# Substitutions in an antibody Fv against a sigma24 family protein

The starting design was an antibody Fv modelled against a DNA-directed RNA polymerase specialized sigma24 family protein from Leucobacter aridicollis. Its VH domain lay mainly against a target loop, and its VL domain against neighbouring helices.

Target: MVLVPRAADGDEDALRALIVQHAPTMRALARRLMATDCEVDRVVRQAFMIVLTSLDGGEDDARGLKMKLLQHTCRESLARNSYLDVLKRREDGYRYNECS

Starting design: VH: QVQLTESGPGLVAPSQSLSITCTVSGFTHNSGPLHWVRQPPGKGLEWLVVIKYSDAKFYNSALKSRLSISKDNSKSQVFLKMNSLQTDDTAMYYCARQRDNVYWGQGTTLTVSS VL: DIELTQSPATLSVTPGDSVSLSCRASQSINVILHWYQQKSHESPRLLIKYANMLLSGIPSRFSGSGSGTDFTLSINSVETEDFGMYFCQQTLRYPLTFGGGTKLEIK

Predicted structure:
Amino acid sequence: MVLVPRAADGDEDALRALIVQHAPTMRALARRLMATDCEVDRVVRQAFMIVLTSLDGGEDDARGLKMKLLQHTCRESLARNSYLDVLKRREDGYRYNECS
Amino acid sequence: QVQLTESGPGLVAPSQSLSITCTVSGFTHNSGPLHWVRQPPGKGLEWLVVIKYSDAKFYNSALKSRLSISKDNSKSQVFLKMNSLQTDDTAMYYCARQRDNVYWGQGTTLTVSS
Amino acid sequence: DIELTQSPATLSVTPGDSVSLSCRASQSINVILHWYQQKSHESPRLLIKYANMLLSGIPSRFSGSGSGTDFTLSINSVETEDFGMYFCQQTLRYPLTFGGGTKLEIK
């Protein structure tokens, strides 16, 4: 059985395989937007959480999954940058950054 | 355009069973998770069960012994059954289809009363 | 089970005010938190998914923030059509759970 249907039903080996397969491309995208590897890891993890927890084998296929993963990587990166910009303006930014 | 319609008995006596149907239109095939959610009058929302594309089913553990879900893909219908009804099962029962958005039916009222 | 606690239970405002609604999870749910609006005698309507992702067709005066356990729905310049109930929902772990709701009402 292919990875997407197995992962959609909660198969942990399939989920890990999808993470291994897609993480390098997602990290490469996030590095264009984020300043540190810690922030890259944060947004990539958030993107995987969003996409893999909503996965359904009947609607999602391998191409569609890759597109969703990349879309959410970009979206979470931009949202994180906006949040960090707000913290800098409040001069409280250091206290709210948990990625050190 | 996606449309969901619930149909059920309206009024049932305590200890009886509920059978309600969700009819889904606007999809070319039965994909995406389908949920049942209930809302007692004036109260919040309680998730009951989901059936996935693969026919995998996940139940609210507090109600699992009384619930069953099934589907008929040829009719685009999903069925909820609930046994041993009590008065506190009185609620609006919704089906909801999870895609990029979540599409809700208008709900069907169940009243459990002698 | 993951409990979601919404506060305040009721929020009374005048149109034009800006407001924030709180949802707190009993354990971390990352960003897997969604916000619904429900008006009287209507089905719930998804406003925001994954903490901060505004659904198509939802006015830009709505926004969401938070991750982990603390989440906020903000409405900038409340309009008369915004009055009603607001629920948060987590979908990270079964059973899926909703908060108890916040009623937004006219002052």

Residues marked VH or VL belong to the antibody, and all others to the target. Numbering is sequential along each chain. Every structure and outcome here came from computation, with no assay behind it.

VH touched the loop from Asp56 to Glu59 and made hydrogen bonds to Ala8 and Asp9. VL rested on Gln46, Met49 and Ile50 and reached His72 and Arg75. Each design was built on and compared with the baseline, the best design up to that point.

## VH Ser31→Ala and VH Ser54→Asn

VH Ser31 grazed Asp56 and Glu59, while VH Ser54 hydrogen-bonded to Asp9. With both substituted, predicted affinity fell sharply. No reliable pose emerged. Asparagine may have reached Asp9 less well, though either change could have been responsible.

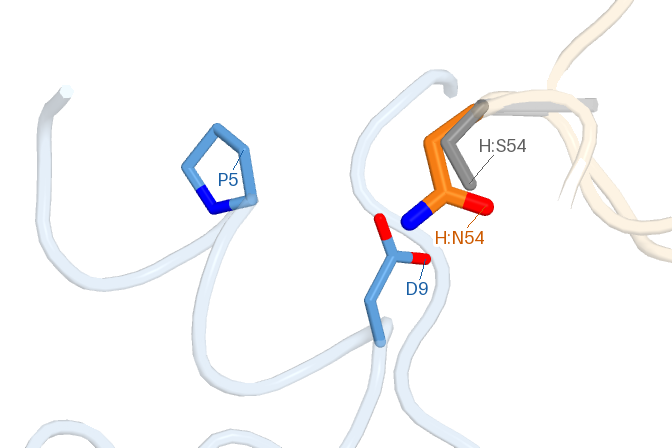
VH Ser54→Asn overlaid on the baseline pose near Pro5 and Asp9, with the old side chain gray, the new one orange and target residues blue. The close-ups each come from a single predicted structure, whose polar contacts are dashed; only those that persist from model to model count as bonds in the text.

## VH Arg99→Trp and VL Tyr50→Glu

VH Arg99 formed a salt bridge with Glu59, and VL Tyr50 lay against Ile50. Predicted binding by this variant trailed far behind the baseline, and its placement was uncertain. A carboxylate beside hydrophobic Ile50 was one plausible cost, and the bulky tryptophan another.

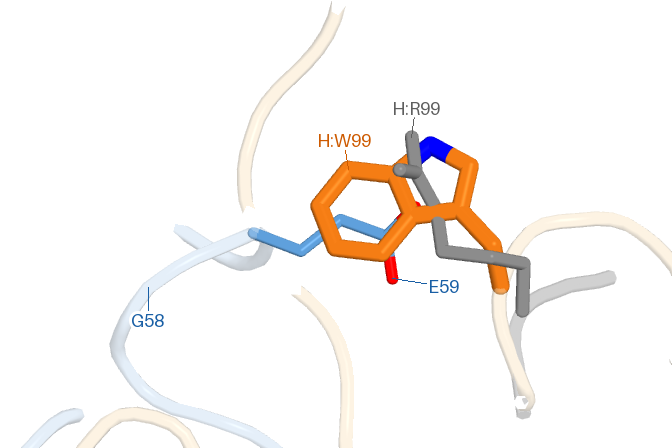
VH Arg99→Trp overlaid on the baseline pose near Gly58 and Glu59.

## VH Ser54→Tyr and VL Met53→Tyr

VH Ser54 bonded to Asp9, and VL Met53 rested against His72 and Arg75. According to the prediction, the tyrosines made the binder much worse at holding the target. Without a dependable pose, poor fit of either rigid ring remained only a guess.

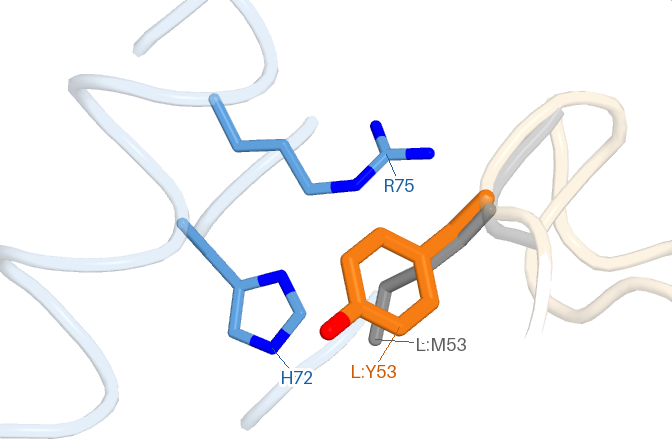
VL Met53→Tyr overlaid on the baseline pose near His72 and Arg75.

## VH Ala56→Leu and VL Val31→Ala

VH Ala56 brushed Asp9, and VL Val31 sat against Gln46 and Ile50. When these substitutions went in, predicted affinity dropped steeply, and the complex could not be modelled with confidence. Alanine may have covered too little of Ile50, or leucine may have crowded Asp9.

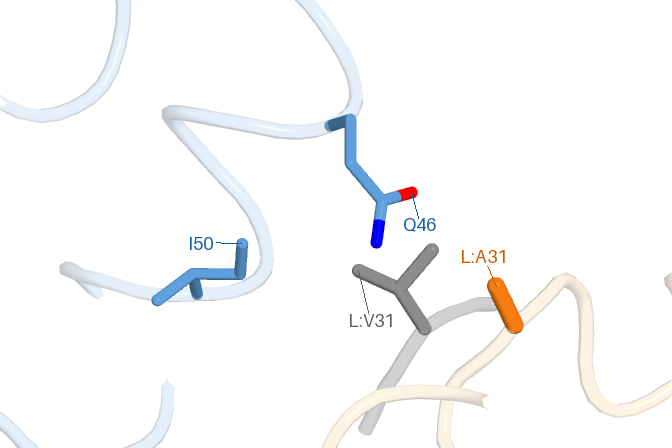
VL Val31→Ala beside Gln46 and Ile50.

## VH Tyr53→His and VL Ile32→Leu

VH Tyr53 lay over Gly57 and Gly58, and VL Ile32 touched Met49 and Ile50. Predicted binding surpassed that of the baseline, and both substitutions were carried forward.

The histidine kept the glycine contacts and added a backbone hydrogen bond to Asp56. The leucine kept its partners and also reached Thr53, probably because it branches farther from the backbone. Either could have supplied the gain.

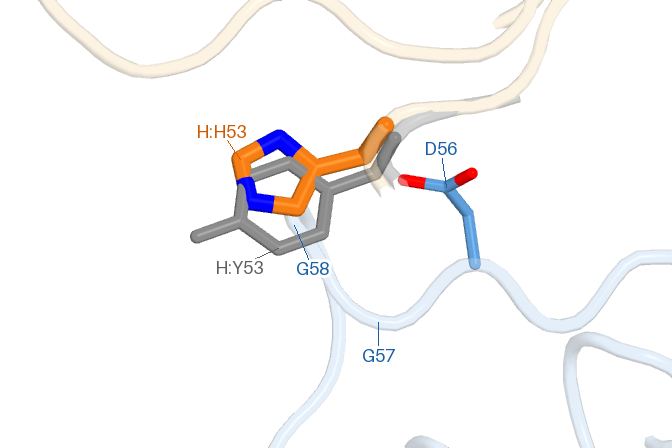
VH Tyr53→His beside Asp56, Gly57 and Gly58.

## VH His29→Ser and VL Val31→Pro

VH His29 had no consistent partner, while VL Val31 touched Gln46 and Ile50. According to the prediction, the pair made the binder better at holding the target, and this design became the baseline.

The serine met Glu59 and bonded to it through the backbone. The proline added Met49 to its contacts, although VL Asn30 lost that residue. VH Arg99 gained a salt bridge to Asp60 and a bond to the backbone of target Ser54, but came near the like-charged Lys68. Proline may have stiffened its loop while covering the hydrophobic patch, though its contribution was not isolated.

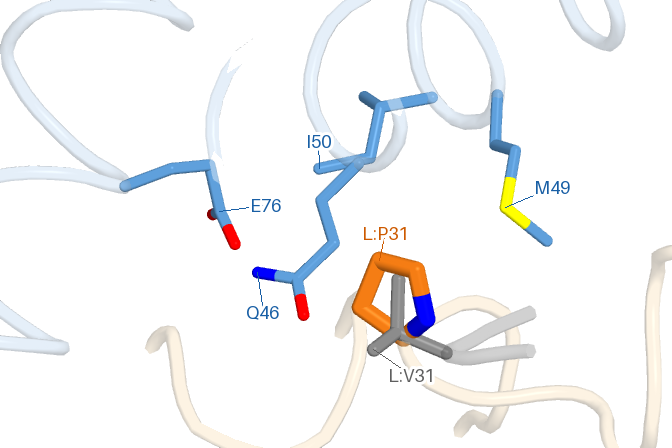
VL Val31→Pro among Gln46, Met49, Ile50 and Glu76.

## VH Arg97→Thr and VL Tyr50→Ala

VH Arg97 formed a salt bridge with Glu59, and VL Tyr50 covered Ile50. With these substitutions, predicted affinity fell a long way.

The threonine made no lasting contact, and VH contacts around the target loop rearranged. The alanine still touched Ile50, but a methyl group offers far less surface than a ring. Both the lost charge pair and thinner packing could have mattered.

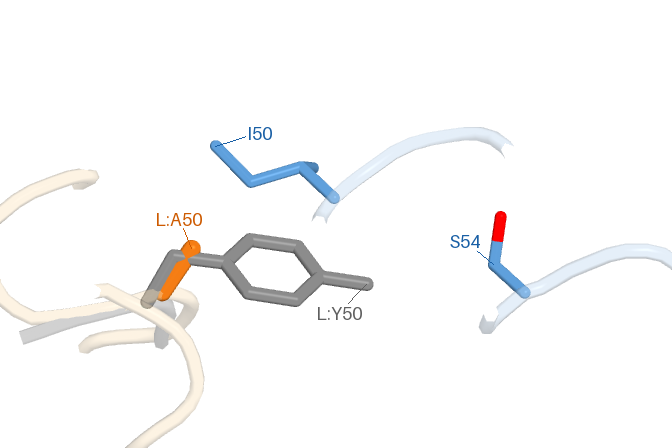
VL Tyr50→Ala beside target Ile50 and Ser54.

## VL Ile29→Val and VL Leu32→Pro

VL Ile29 only skimmed Met49, whereas VL Leu32 engaged Met49, Ile50 and Thr53. Predicted binding lagged far behind the baseline, with no trustworthy pose. A second consecutive proline may have distorted CDR-L1 while removing leucine's reach.

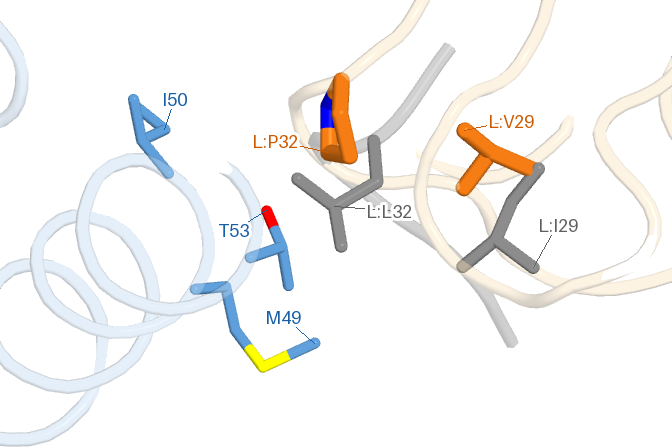
VL Leu32→Pro and VL Ile29→Val near Met49, Ile50 and Thr53.

## VH His53→Asn and VL Asn30→Tyr

VH His53 covered Gly57 and Gly58, and VL Asn30 hydrogen-bonded to Gln46. The prediction made this binder much worse at holding the target.

The new asparagine bonded to Asp56 through the backbone but left Gly57. The tyrosine touched Gln46 without a hydrogen bond, and VH Ser29 and VH Arg97 lost contacts with Glu59. Giving up a ring over the glycines and an amide partner for Gln46 may both have hurt.

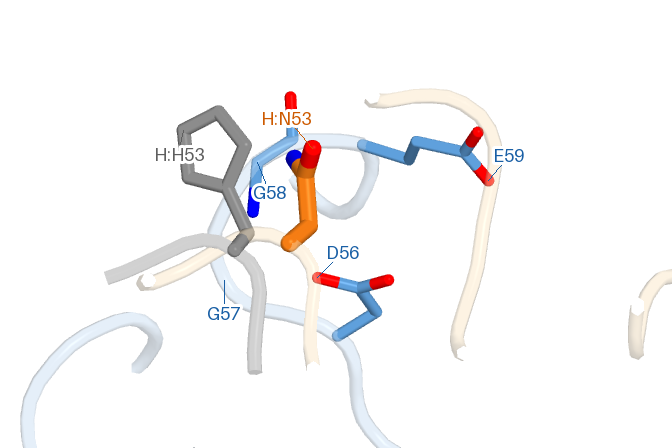
VH His53→Asn beside Asp56, Gly57, Gly58 and Glu59.

## VH Ser29→Phe and VL Tyr50→Ile

VH Ser29 bonded to Glu59, and VL Tyr50 rested on Ile50. When both were replaced, predicted affinity plunged, and no pose was convincing. Phenylalanine may have suited the acidic loop poorly, and isoleucine, though hydrophobic, lacked tyrosine's flat face.

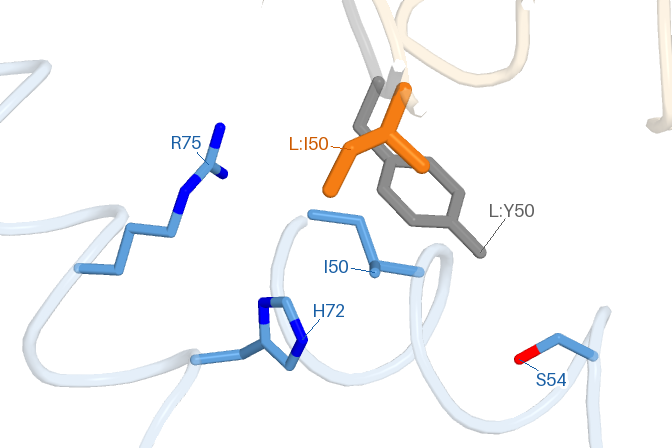
VL Tyr50→Ile near target Ile50, Ser54, His72 and Arg75.

## VH Ser54→Gly and VL Tyr50→Lys

VH Ser54 supplied a hydrogen bond to Asp9, and VL Tyr50 contacted Ile50. Predicted binding fell far short of the baseline, and the binder's position was unresolved. Glycine had no side chain to offer Asp9, while lysine presumably brought charge to a hydrophobic contact.

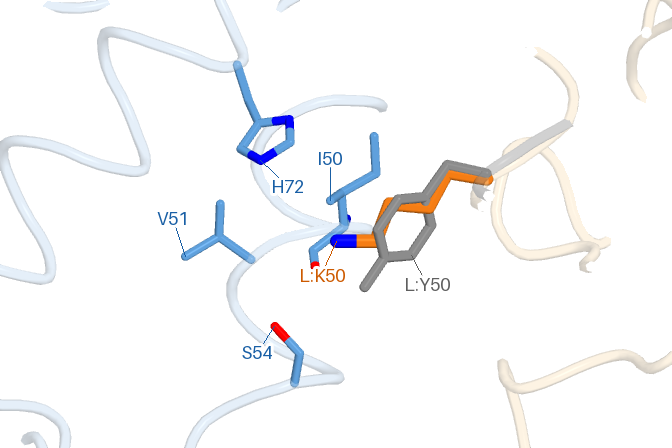
VL Tyr50→Lys overlaid on the baseline pose near target Ile50, Val51, Ser54 and His72.

## VH Ser54→Arg and VH Arg99→Gln

VH Ser54 bonded to Asp9. VH Arg99 paired with Glu59 and Asp60 and bonded to the backbone of target Ser54, but lay close to Lys68. According to the prediction, these substitutions improved the binder's hold, and both entered the baseline.

The new arginine formed a salt bridge with Asp9 and leaned on Pro5. The glutamine had no steady partner, and VH Arg97 lost its bridge to Glu59, but VH Gly32, VH Lys52 and VH His53 gained bonds to Leu55 or Asp56. Arginine probably supplied charge and reach that asparagine, tyrosine and glycine had lacked, although relief of repulsion from Lys68 could also have helped.

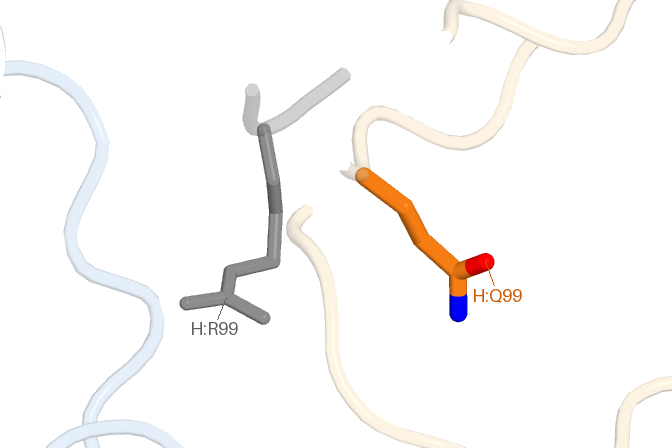
VH Arg99→Gln with the old binder overlaid on the new pose, where no target residue is close enough to be drawn.

## VH Ser31→Leu and VH Phe58→Leu

VH Ser31 lightly touched Asp56 and Asp60, and VH Phe58 grazed Asp9. With the leucines in place, predicted affinity fell heavily.

Neither leucine held a target contact. VH Gly32 and VH His53 lost bonds to Asp56, and VH Ala56 left Asp9. The original residues may have mattered by positioning their neighbours.

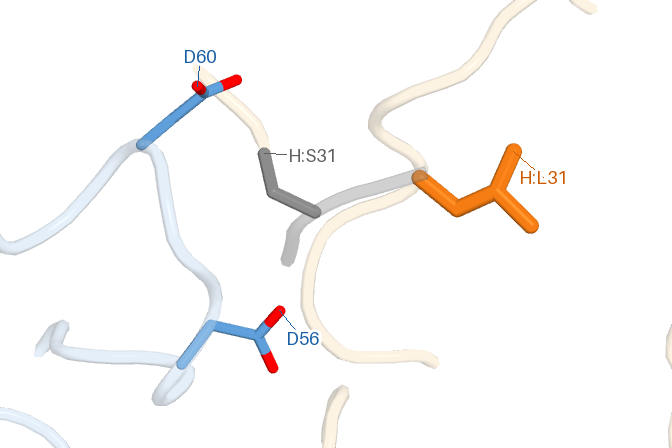
VH Ser31→Leu near Asp56 and Asp60.

## VL Leu32→Met and VL Asn52→Lys

VL Leu32 touched Met49, Ile50 and Thr53, while VL Asn52 just reached Ala79. Predicted binding trailed the baseline by a wide margin.

The methionine missed Thr53, the lysine still only brushed Ala79, and VL Asn30 lost its bond to Gln46. Leucine's branched tip may have fitted better, but these modest changes did not fully explain the drop.

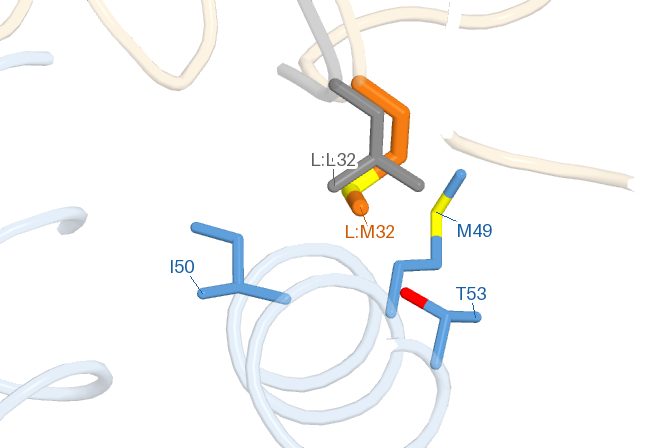
VL Leu32→Met beside Met49, Ile50 and Thr53.

## VL Ile29→Lys and VL Asn30→Leu

VL Ile29 lay at the edge of Met49, and VL Asn30 bonded to Gln46. In the prediction, the variant held the target far less well and had no well-defined pose. Leucine's side chain could not replace the hydrogen bond, and lysine may have unsettled the loop.

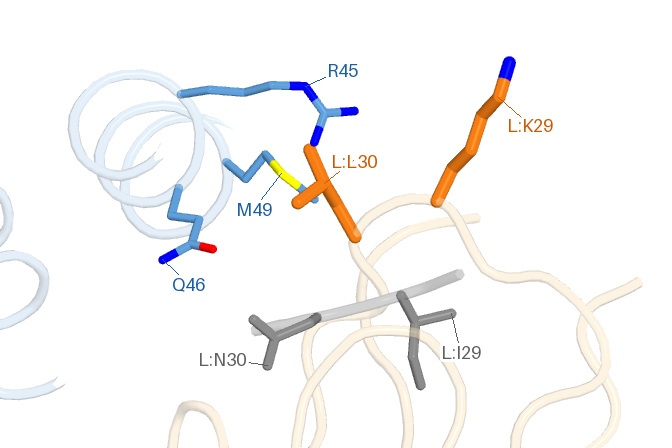
VL Asn30→Leu and VL Ile29→Lys overlaid on the baseline pose near Arg45, Gln46 and Met49.

## VH Pro33→His and VL Leu32→Ile

VH Pro33 rested on Asp56, and VL Leu32 spanned Met49, Ile50 and Thr53. When these substitutions went in, predicted affinity declined sharply.

The histidine kept Asp56 and bonded to the backbones of Ala8 and Leu55, but VH Lys52 lost its Leu55 bond and the bonds around Asp56 rearranged. The isoleucine missed Thr53. The added bonds apparently did not repay the altered loop fit or reduced packing.

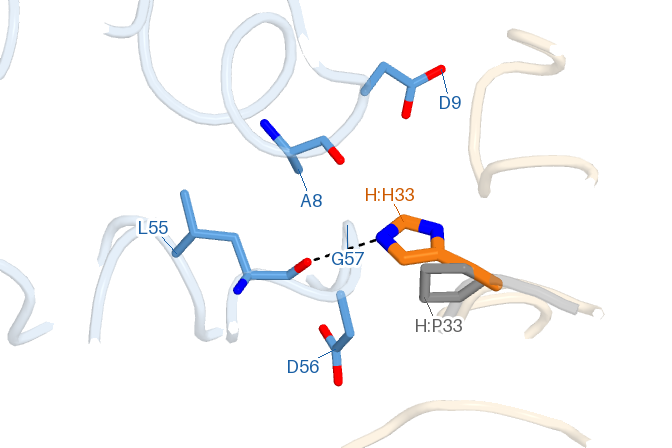
VH Pro33→His with the old binder overlaid on the new pose, near Ala8, Asp9, Leu55, Asp56 and Gly57.

## The final design and what the target favored

The best design carried VH His29→Ser, VH Tyr53→His, VH Ser54→Arg, VH Arg99→Gln, VL Val31→Pro and VL Ile32→Leu. Its interface was modelled with confidence, and its predicted binding far exceeded that of the starting design.

Final design: VH: QVQLTESGPGLVAPSQSLSITCTVSGFTSNSGPLHWVRQPPGKGLEWLVVIKHRDAKFYNSALKSRLSISKDNSKSQVFLKMNSLQTDDTAMYYCARQQDNVYWGQGTTLTVSS VL: DIELTQSPATLSVTPGDSVSLSCRASQSINPLLHWYQQKSHESPRLLIKYANMLLSGIPSRFSGSGSGTDFTLSINSVETEDFGMYFCQQTLRYPLTFGGGTKLEIK

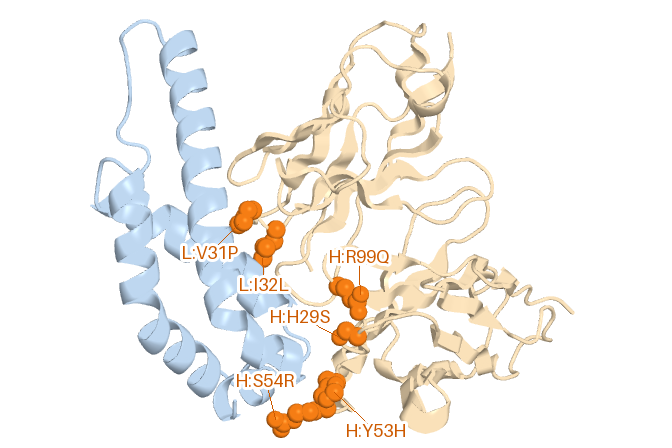
The final complex, with the target pale blue, the binder pale orange and side chains that differ from the start as orange spheres.

Because substitutions came in pairs, preferences at single positions remained inferences. On the helices, the predictions favored compact hydrophobic cover of Met49 and Ile50: proline at VL 31 and leucine at VL 32, which also reached Thr53. Around these sat VL Asn30, bonding to Gln46, VL Tyr50 against Ile50 and His72, and VL Met53 against Arg75.

For VH, they favored arginine at VH 54 for Asp9, histidine at VH 53 over Asp56 to Gly58, and a small polar serine at VH 29, which ended up bonded to Asp60. VH Gly32 and VH Pro33 held Asp56, while VH Lys52 bonded to the backbones of Ala8 and Leu55. Salt bridges from VH 99 appeared dispensable.

The predictions argued against replacing VL Tyr50, VL Asn30 or VL Leu32, placing large hydrophobic side chains at VH 29 or VH 31 beside the acidic loop, and adding hydrogen bonds at the expense of the existing fit around Leu55 and Asp56.